# A minibinder interface on a Brevibacterium nucleotidyl transferase domain

The target, a polymerase nucleotidyl transferase domain-containing protein from Brevibacterium: MRSEAESEMLRLVRSHASELIDSLAELGGRDISVFGSVARGEDGPDSDVDLLVDLDESVGLFRLLEMRAVAEQILGRKVDVIPRRDLKAEVLEAALLDEYRL

The starting binder, 71 residues long: SPFDKLSPEERELAEERIEGLDMLEKLRKKGIEKESLKRWAKIAKKELDNVLKIVPKADFLLEEEKKVFEQ

In silico complex, binder last:
């Protein structure tokens, strides 16, 4: 069941989990998960880190940009911040199969 | 370029706006619900209107917004 090797990038994200959680919470983002290729251990050198985030209703476009920028600064990689409640149901279902919750 | 007429501070605001529009286009490709994209478009329009109150010379951003939301 458990993969023999968690990806190096997933380990990196996990090692920074507290910083990610605290920084994004300050900006209005909660319940952070990693999903996509990094969560599946299928990432390559150019893969983005996909984060699934629950957003406060007050979060506008500039705040969402700040979340991406802060996450990219923390991780040293490109990050996509994906609003959990805005995903199509089938897309969310697929993401949840692989998600790694922080 | 239309950014050349802006001060460094005004340019940064306009560039952040472009980055925001790029982010919304990426979200469209990631499978965001159509109604959610419409809500984000309203948020983006409101934020653009606020930027234009501060930086009226950045009105070229109206065309960039149309490209993202009117396909």
């Amino acid at each position: 069941m458990r993969s023999e090797a968690e990806s190096e990038m997933l380990r990196l994200v996990r090692s920074h989990a507290s910083e990610l959680i605290d920084s994004l919470a300050e900006l209005g983002g909660r319940d952070i998960s990693v999903f996509g290729s990094v969560a599946r251990g299928e990432d390559g050198p150019d893969s983005d880190v996909d984060l699934l985030v629950d957003l406060d209703e007050s979060v506008g476009l500039f705040r969402l940009l700040e979340m991406r920028a802060v996450a990219e600064q923390i991780l040293g990689r490109k990050v996509d911040v994906i609003p959990r409640r805005d995903l199509k149901a089938e897309v969310l279902e697929a993401a949840l199969l692989d998600e790694y919750r922080l | 370029s239309p950014f050349d007429k802006l001060s460094p501070e005004e340019r940064e605001l306009a560039e952040e706006r472009i980055e925001g529009l790029d982010m919304l286009e990426k979200l469209r490709k990631k499978g965001i619900e159509k109604e959610s994209l419409k809500r984000w478009a309203k948020i983006a329009k409101k934020e653009l209107d606020n930027v234009l109150k501060i930086v009226p010379k950045a009105d070229f951003l109206l065309e960039e917004e149309k490209k993202v939301f009117e396909q």

The target site comprised a hydrophobic helical patch (L61, F62, L64, L65) bordered by R68, strands carrying D50, D80, I82 and P83, and a stretch from D86 to K88. The binder met it with two helices and their connecting loop. All structures and binding outcomes here were computed, not measured. Each design was made from the best one so far, called the parent, and compared with it.

## The two helices

The first design changed L to F at position 27 and E to T at position 47. Binder L27 had rested on target I82 and P83, while E47 had lain against target L61 and hydrogen-bonded to its backbone. The pair was predicted to preserve affinity, so the parent stayed. F27 added target L64 to its contacts, and T47 touched target F62 without the hydrogen bond. A gain may have offset a loss.

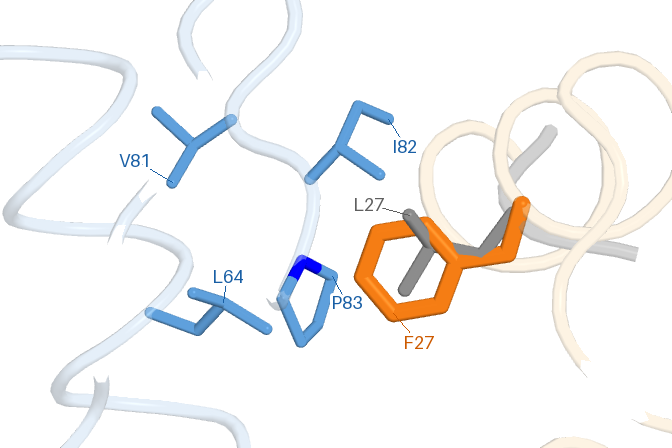
L to F at position 27 beside target L64, I82 and P83, with the old side chain gray, the new one orange and target residues blue. Here and below, any dashes link polar atoms that lie close in one sampled model; some don't hold up in repeat predictions, and the text doesn't count them.

The next design combined E to P at position 19, which had touched target L65, with L to D at position 27, over target I82 and P83. It was likely a far poorer binder than the parent, and no reliable complex emerged. Proline disrupts helices and aspartate is costly to bury against hydrophobic residues, so either could have been responsible.

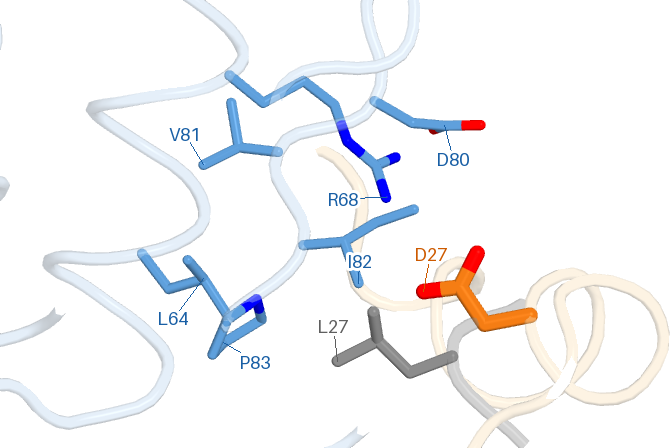
L to D at position 27 near target D80, I82 and P83.

D to P at position 22 came with M to Q at position 23. Binder D22 had only grazed target R68, whereas M23 had covered target L64, L65 and R68. The modelled interaction was weaker than the parent's. Q23 contacted target L61 and L64, P22 held no contact, and binder L27 left target I82. Both a distorted helix and a polar amide on the hydrophobic patch were plausible causes.

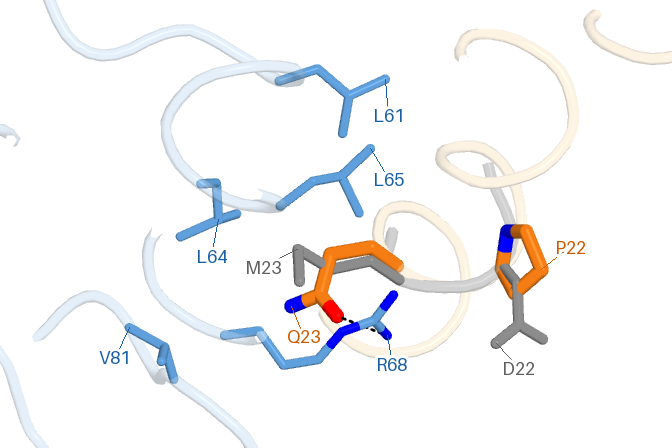
M to Q at position 23 and D to P at position 22, with target L64, L65 and R68.

In the second helix, R to Q at position 39 accompanied E to Y at position 47, replacing the salt-bridge partner of target D86 and the hydrogen-bond partner of target L61. This design was expected to fall short of the parent. Q39 made no lasting contact and Y47 leaned on target F62, which apparently did not compensate for the lost polar interactions.

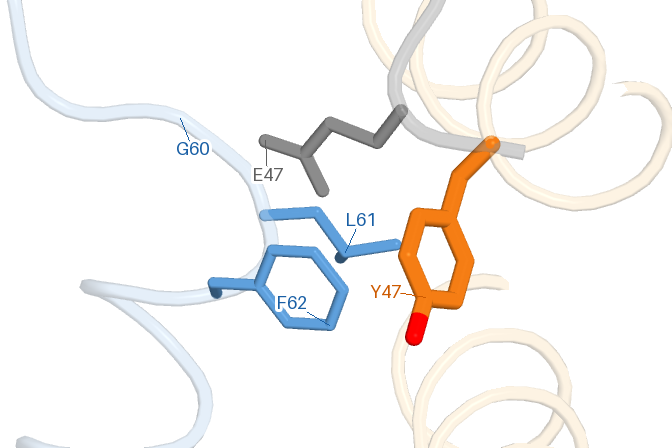
E to Y at position 47 beside target G60, L61 and F62.

E to K at position 16 reversed a charge lying against target F62. It was predicted to leave affinity about the same, and the parent was retained. K16 touched the same ring, suggesting that the side chain's carbon atoms mattered more than its charge.

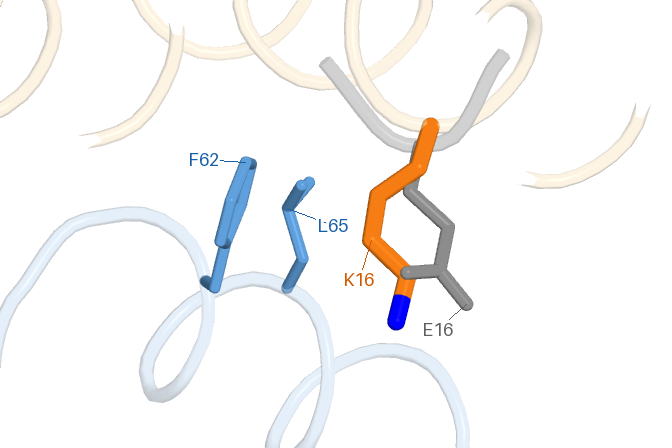
E to K at position 16 beside target F62 and L65.

R to H at position 39 revisited the salt bridge to target D86, this time alone. The design was likely on par with the parent and was not adopted. H39 had no persistent target contact, so the bridge appeared dispensable. This cast suspicion on Y47 in the earlier pair, although glutamine need not behave like histidine.

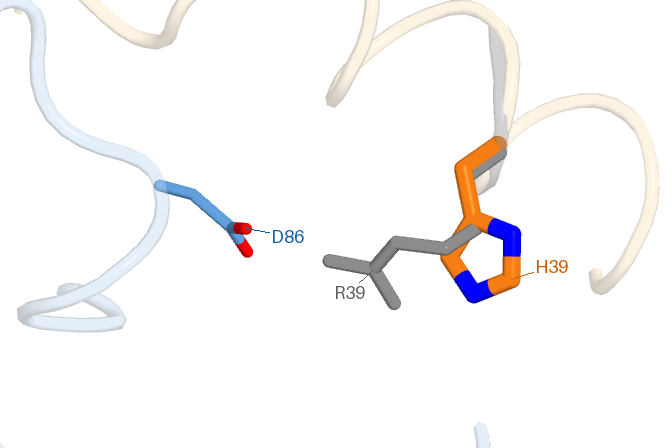
R to H at position 39 beside target D86.

L to E at position 24 replaced a leucine that sat against target L61. The computed interaction was far weaker than the parent's, with no dependable binding arrangement. A carboxylate here would probably have had to shed water without gaining a polar partner.

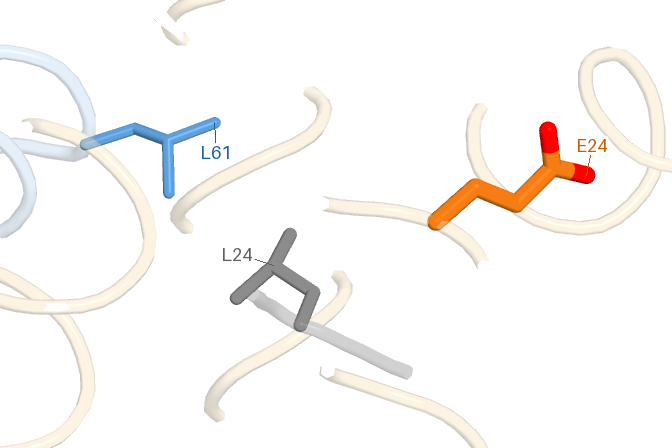
L to E at position 24, overlaid on the parent's pose beside target L61.

## The connecting loop and the first helix

L to E at position 21 was paired with E to W at position 33. Binder L21 had brushed target L61, while E33 had touched target K88 and formed a backbone-to-backbone hydrogen bond with target D86. The design was expected to fall far short of the parent and could not be placed confidently. The new charge may have destabilized the binder's fold, or tryptophan may have disturbed the loop.

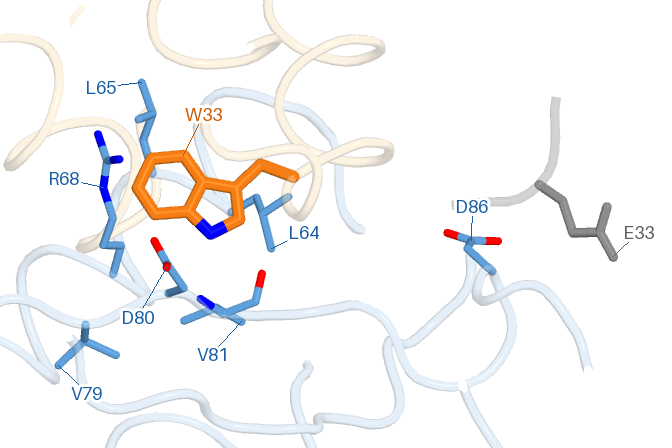
E to W at position 33, overlaid on the parent's pose with target residues including D80, V81 and D86.

I to L at position 32 altered a loop residue lying on target D86 and L87. It was predicted to enhance affinity, and this design became the parent. L32 retained only the contact with D86, so the contacts did not explain the gain. Moving the side chain's branch point away from the backbone may have eased the loop's fit.

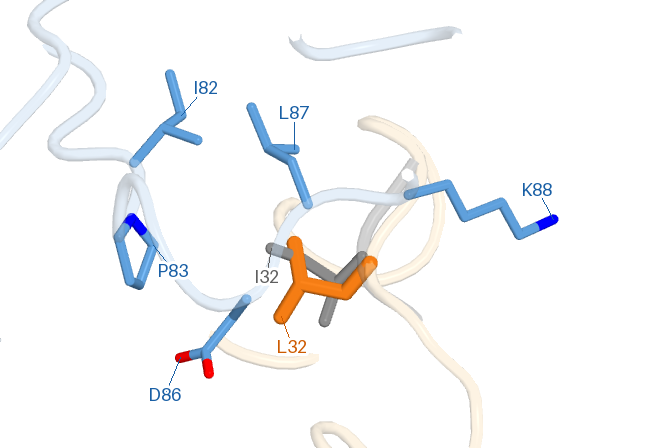
I to L at position 32 among target P83, D86, L87 and K88.

E to Q at position 19 and L to F at position 32 followed, at residues touching target L65 and D86, respectively. The result was likely a poorer binder than the parent. Q19 stayed on L65, and F32 spread across target P83, D86 and L87. The ring may have crowded the loop, or the lost charge near target R68 may have mattered.

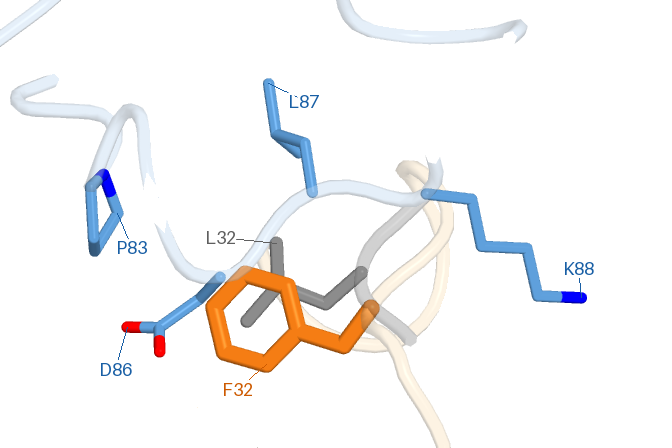
L to F at position 32 among target P83, D86, L87 and K88.

Another design joined R to Q at position 17, at the fringe of target L61 and F62, with L to P at position 27, on target I82 and P83. Its modelled interaction was far weaker than the parent's, and no convincing complex formed. Proline was the likelier cause, since it would both strain the helix and shrink a hydrophobic contact, but neither edit was tested alone.

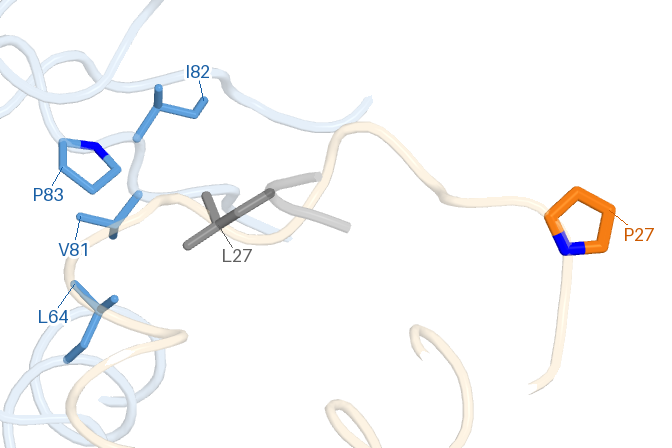
L to P at position 27, overlaid on the parent's pose near target L64, I82 and P83.

E to L at position 16 replaced a residue that, in this parent, only skimmed target F62 and L65. The design was expected to equal the parent, which was kept. L16 settled on both residues, while binder L24 lost target L61. Extra hydrophobic surface at this edge seemed to offer no net benefit.

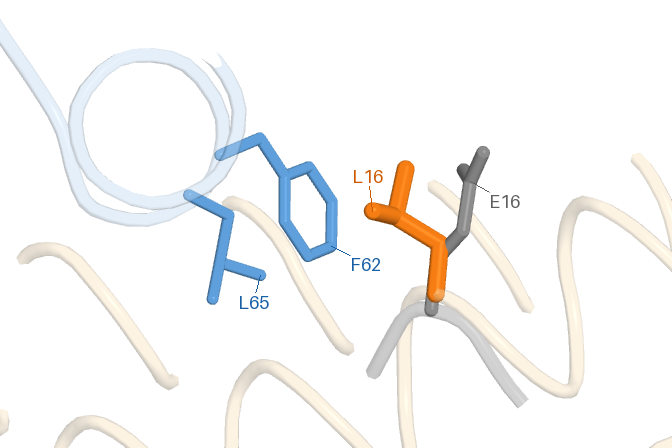
E to L at position 16 beside target F62 and L65.

D to E at position 22 was combined with E to S at position 33. Binder D22 had no consistent target contact, while E33 had touched target K88 and bonded to the backbone of target D86. The pair was predicted to enhance affinity and was carried forward. S33 kept both interactions, and E22 remained free. Elsewhere, binder L13 and R17 reached target F62, and binder K26 exchanged its proximity to target R68 for a salt bridge with target D48. Glutamate's greater helix propensity or a smaller loop residue could have improved the seating.

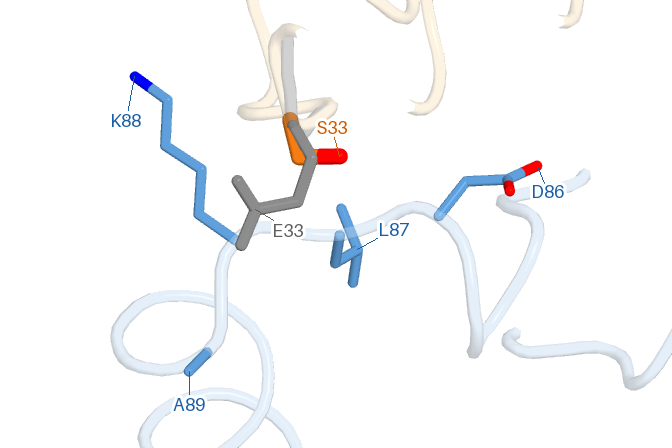
E to S at position 33 beside target D86, L87 and K88.

## The surface from target L61 to D86

E to R at position 47 replaced a glutamate that now lay against target G60, L61 and F62 and accepted backbone hydrogen bonds from the last two. This was likely a far poorer binder than the parent. R47 scarcely reached F62, and several first-helix contacts disappeared. Exposed backbone NH groups at the start of a helix suit an acidic partner, so a long, positive side chain was probably a mismatch.

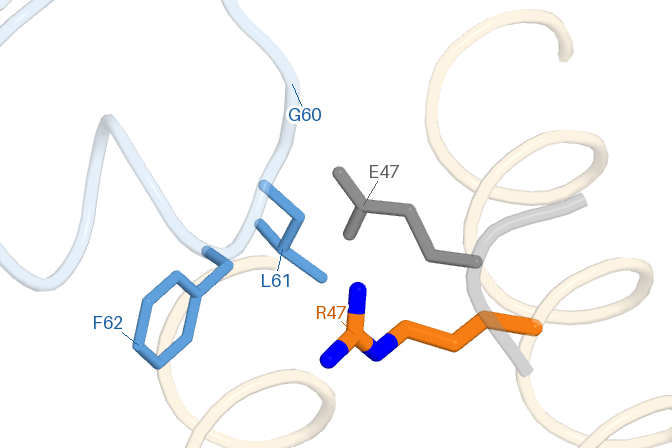
E to R at position 47 beside target G60, L61 and F62.

R to Y at position 17 came with S to A at position 36. Binder R17 had touched target F62, while S36 had rested on target D86 and formed hydrogen bonds with it, including to its backbone. The computed interaction was far stronger than the parent's, and this design became the new parent. Y17 covered both target L61 and F62, and A36 stayed against D86 without hydrogen bonds. The ring may have buried more of the patch, and alanine may have steadied the second helix; their contributions could not be separated.

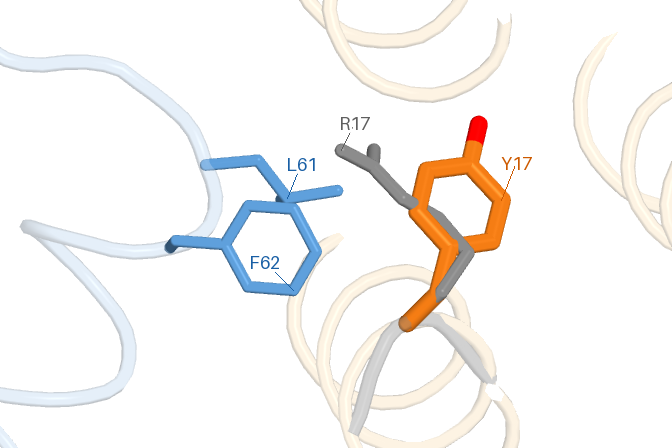
R to Y at position 17 beside target L61 and F62.

E to S at position 16 shortened a side chain now touching target F62 and L65. The design was expected to match the parent and did not replace it. S16 kept only F62. Together with lysine and leucine, serine suggested a tolerant, peripheral position.

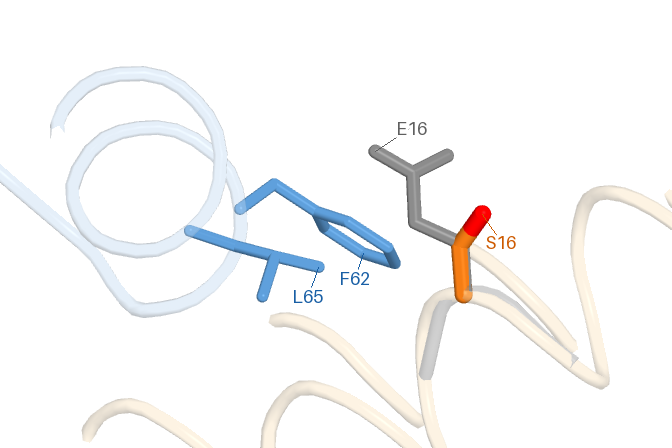
E to S at position 16 beside target F62 and L65.

S to Y at position 33 and R to W at position 39 both involved target D86, which S33 had bound through the backbone and R39 through a salt bridge. S33 had also touched target K88. The pair was predicted to reduce affinity sharply, and no trustworthy pose resulted. Because histidine had been tolerated at 39, added bulk seemed a likelier cause than the missing bridge. Both designs with an aromatic residue at 33 fared similarly, though each carried a second edit.

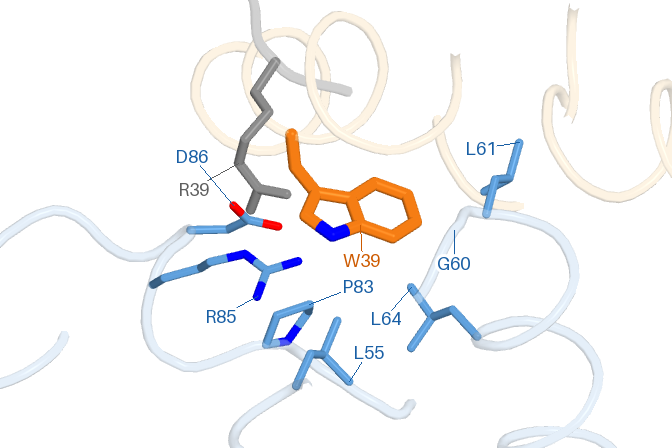
R to W at position 39, overlaid on the parent's pose near target P83, R85 and D86.

G to E at position 20 added a side chain where the binder had only just met target L61 and L65. The design was likely a poorer binder than the parent. E20 pressed on both leucines, while binder L13, E16 and Y17 each lost a contact with the patch. Glycine had probably allowed the helix to lie close.

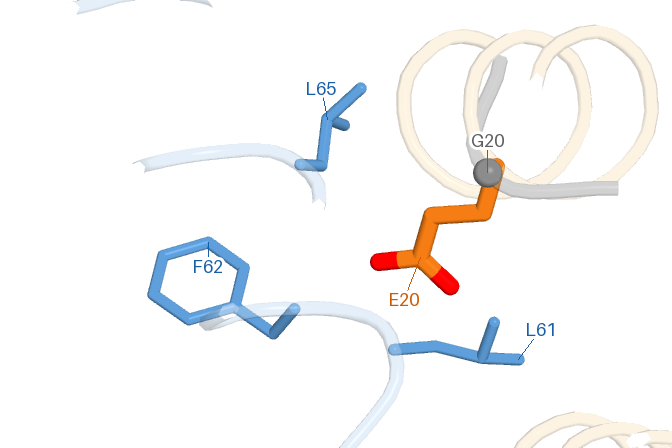
G to E at position 20 beside target L61, F62 and L65.

L to A at position 24 was paired with E to I at position 47. Binder L24 had rested on target L61, and E47 had touched target G60 to F62 and supplied two backbone hydrogen-bond partners with an acceptor. The modelled interaction was far weaker than the parent's. A24 hardly reached L61, I47 touched L61 and F62 without hydrogen bonds, and binder Y17 also left L61. Loosening the hold on this leucine from both sides was a plausible cause.

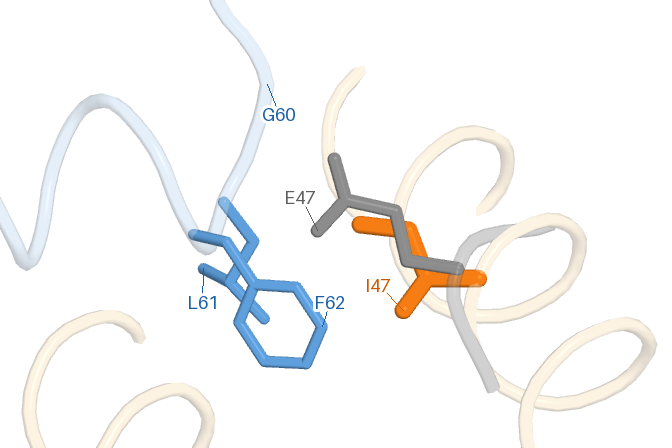
E to I at position 47 beside target G60, L61 and F62.

## The interface as a whole

The best design carried R to Y at position 17, D to E at 22, I to L at 32, E to S at 33 and S to A at 36. It was predicted to bind far better than the starting binder, with a confidently modelled interface.

Its sequence: SPFDKLSPEERELAEEYIEGLEMLEKLRKKGLSKEALKRWAKIAKKELDNVLKIVPKADFLLEEEKKVFEQ

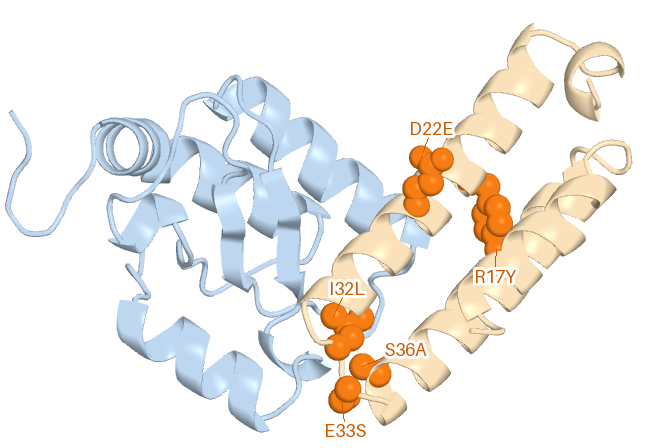
The final complex, with the target pale blue, the binder pale orange and side chains that differ from the start as orange spheres.

The predictions favored hydrophobic cover for the target's L61 to L65 patch and I82, supplied by binder Y17, M23, L24 and L27, with G20 leaving room for close approach. At binder position 47 they favored glutamate against the backbone of target L61 and F62, although threonine was tolerated alongside F27. Near target D86 and K88, they favored leucine at 32 and small residues at 33 and 36. Binder W40 spanned the patch and target D86, while binder K26 and K30 paired with target D48, D50 and D80, but these three positions were never edited. Position 16 was permissive, and position 39 could spare its salt bridge.

The predictions argued against acidic residues at binder positions 20 and 24 and arginine at 47. On the less certain evidence of paired edits, they also disfavored proline in the first helix, aspartate at 27 and large aromatic residues in the loop.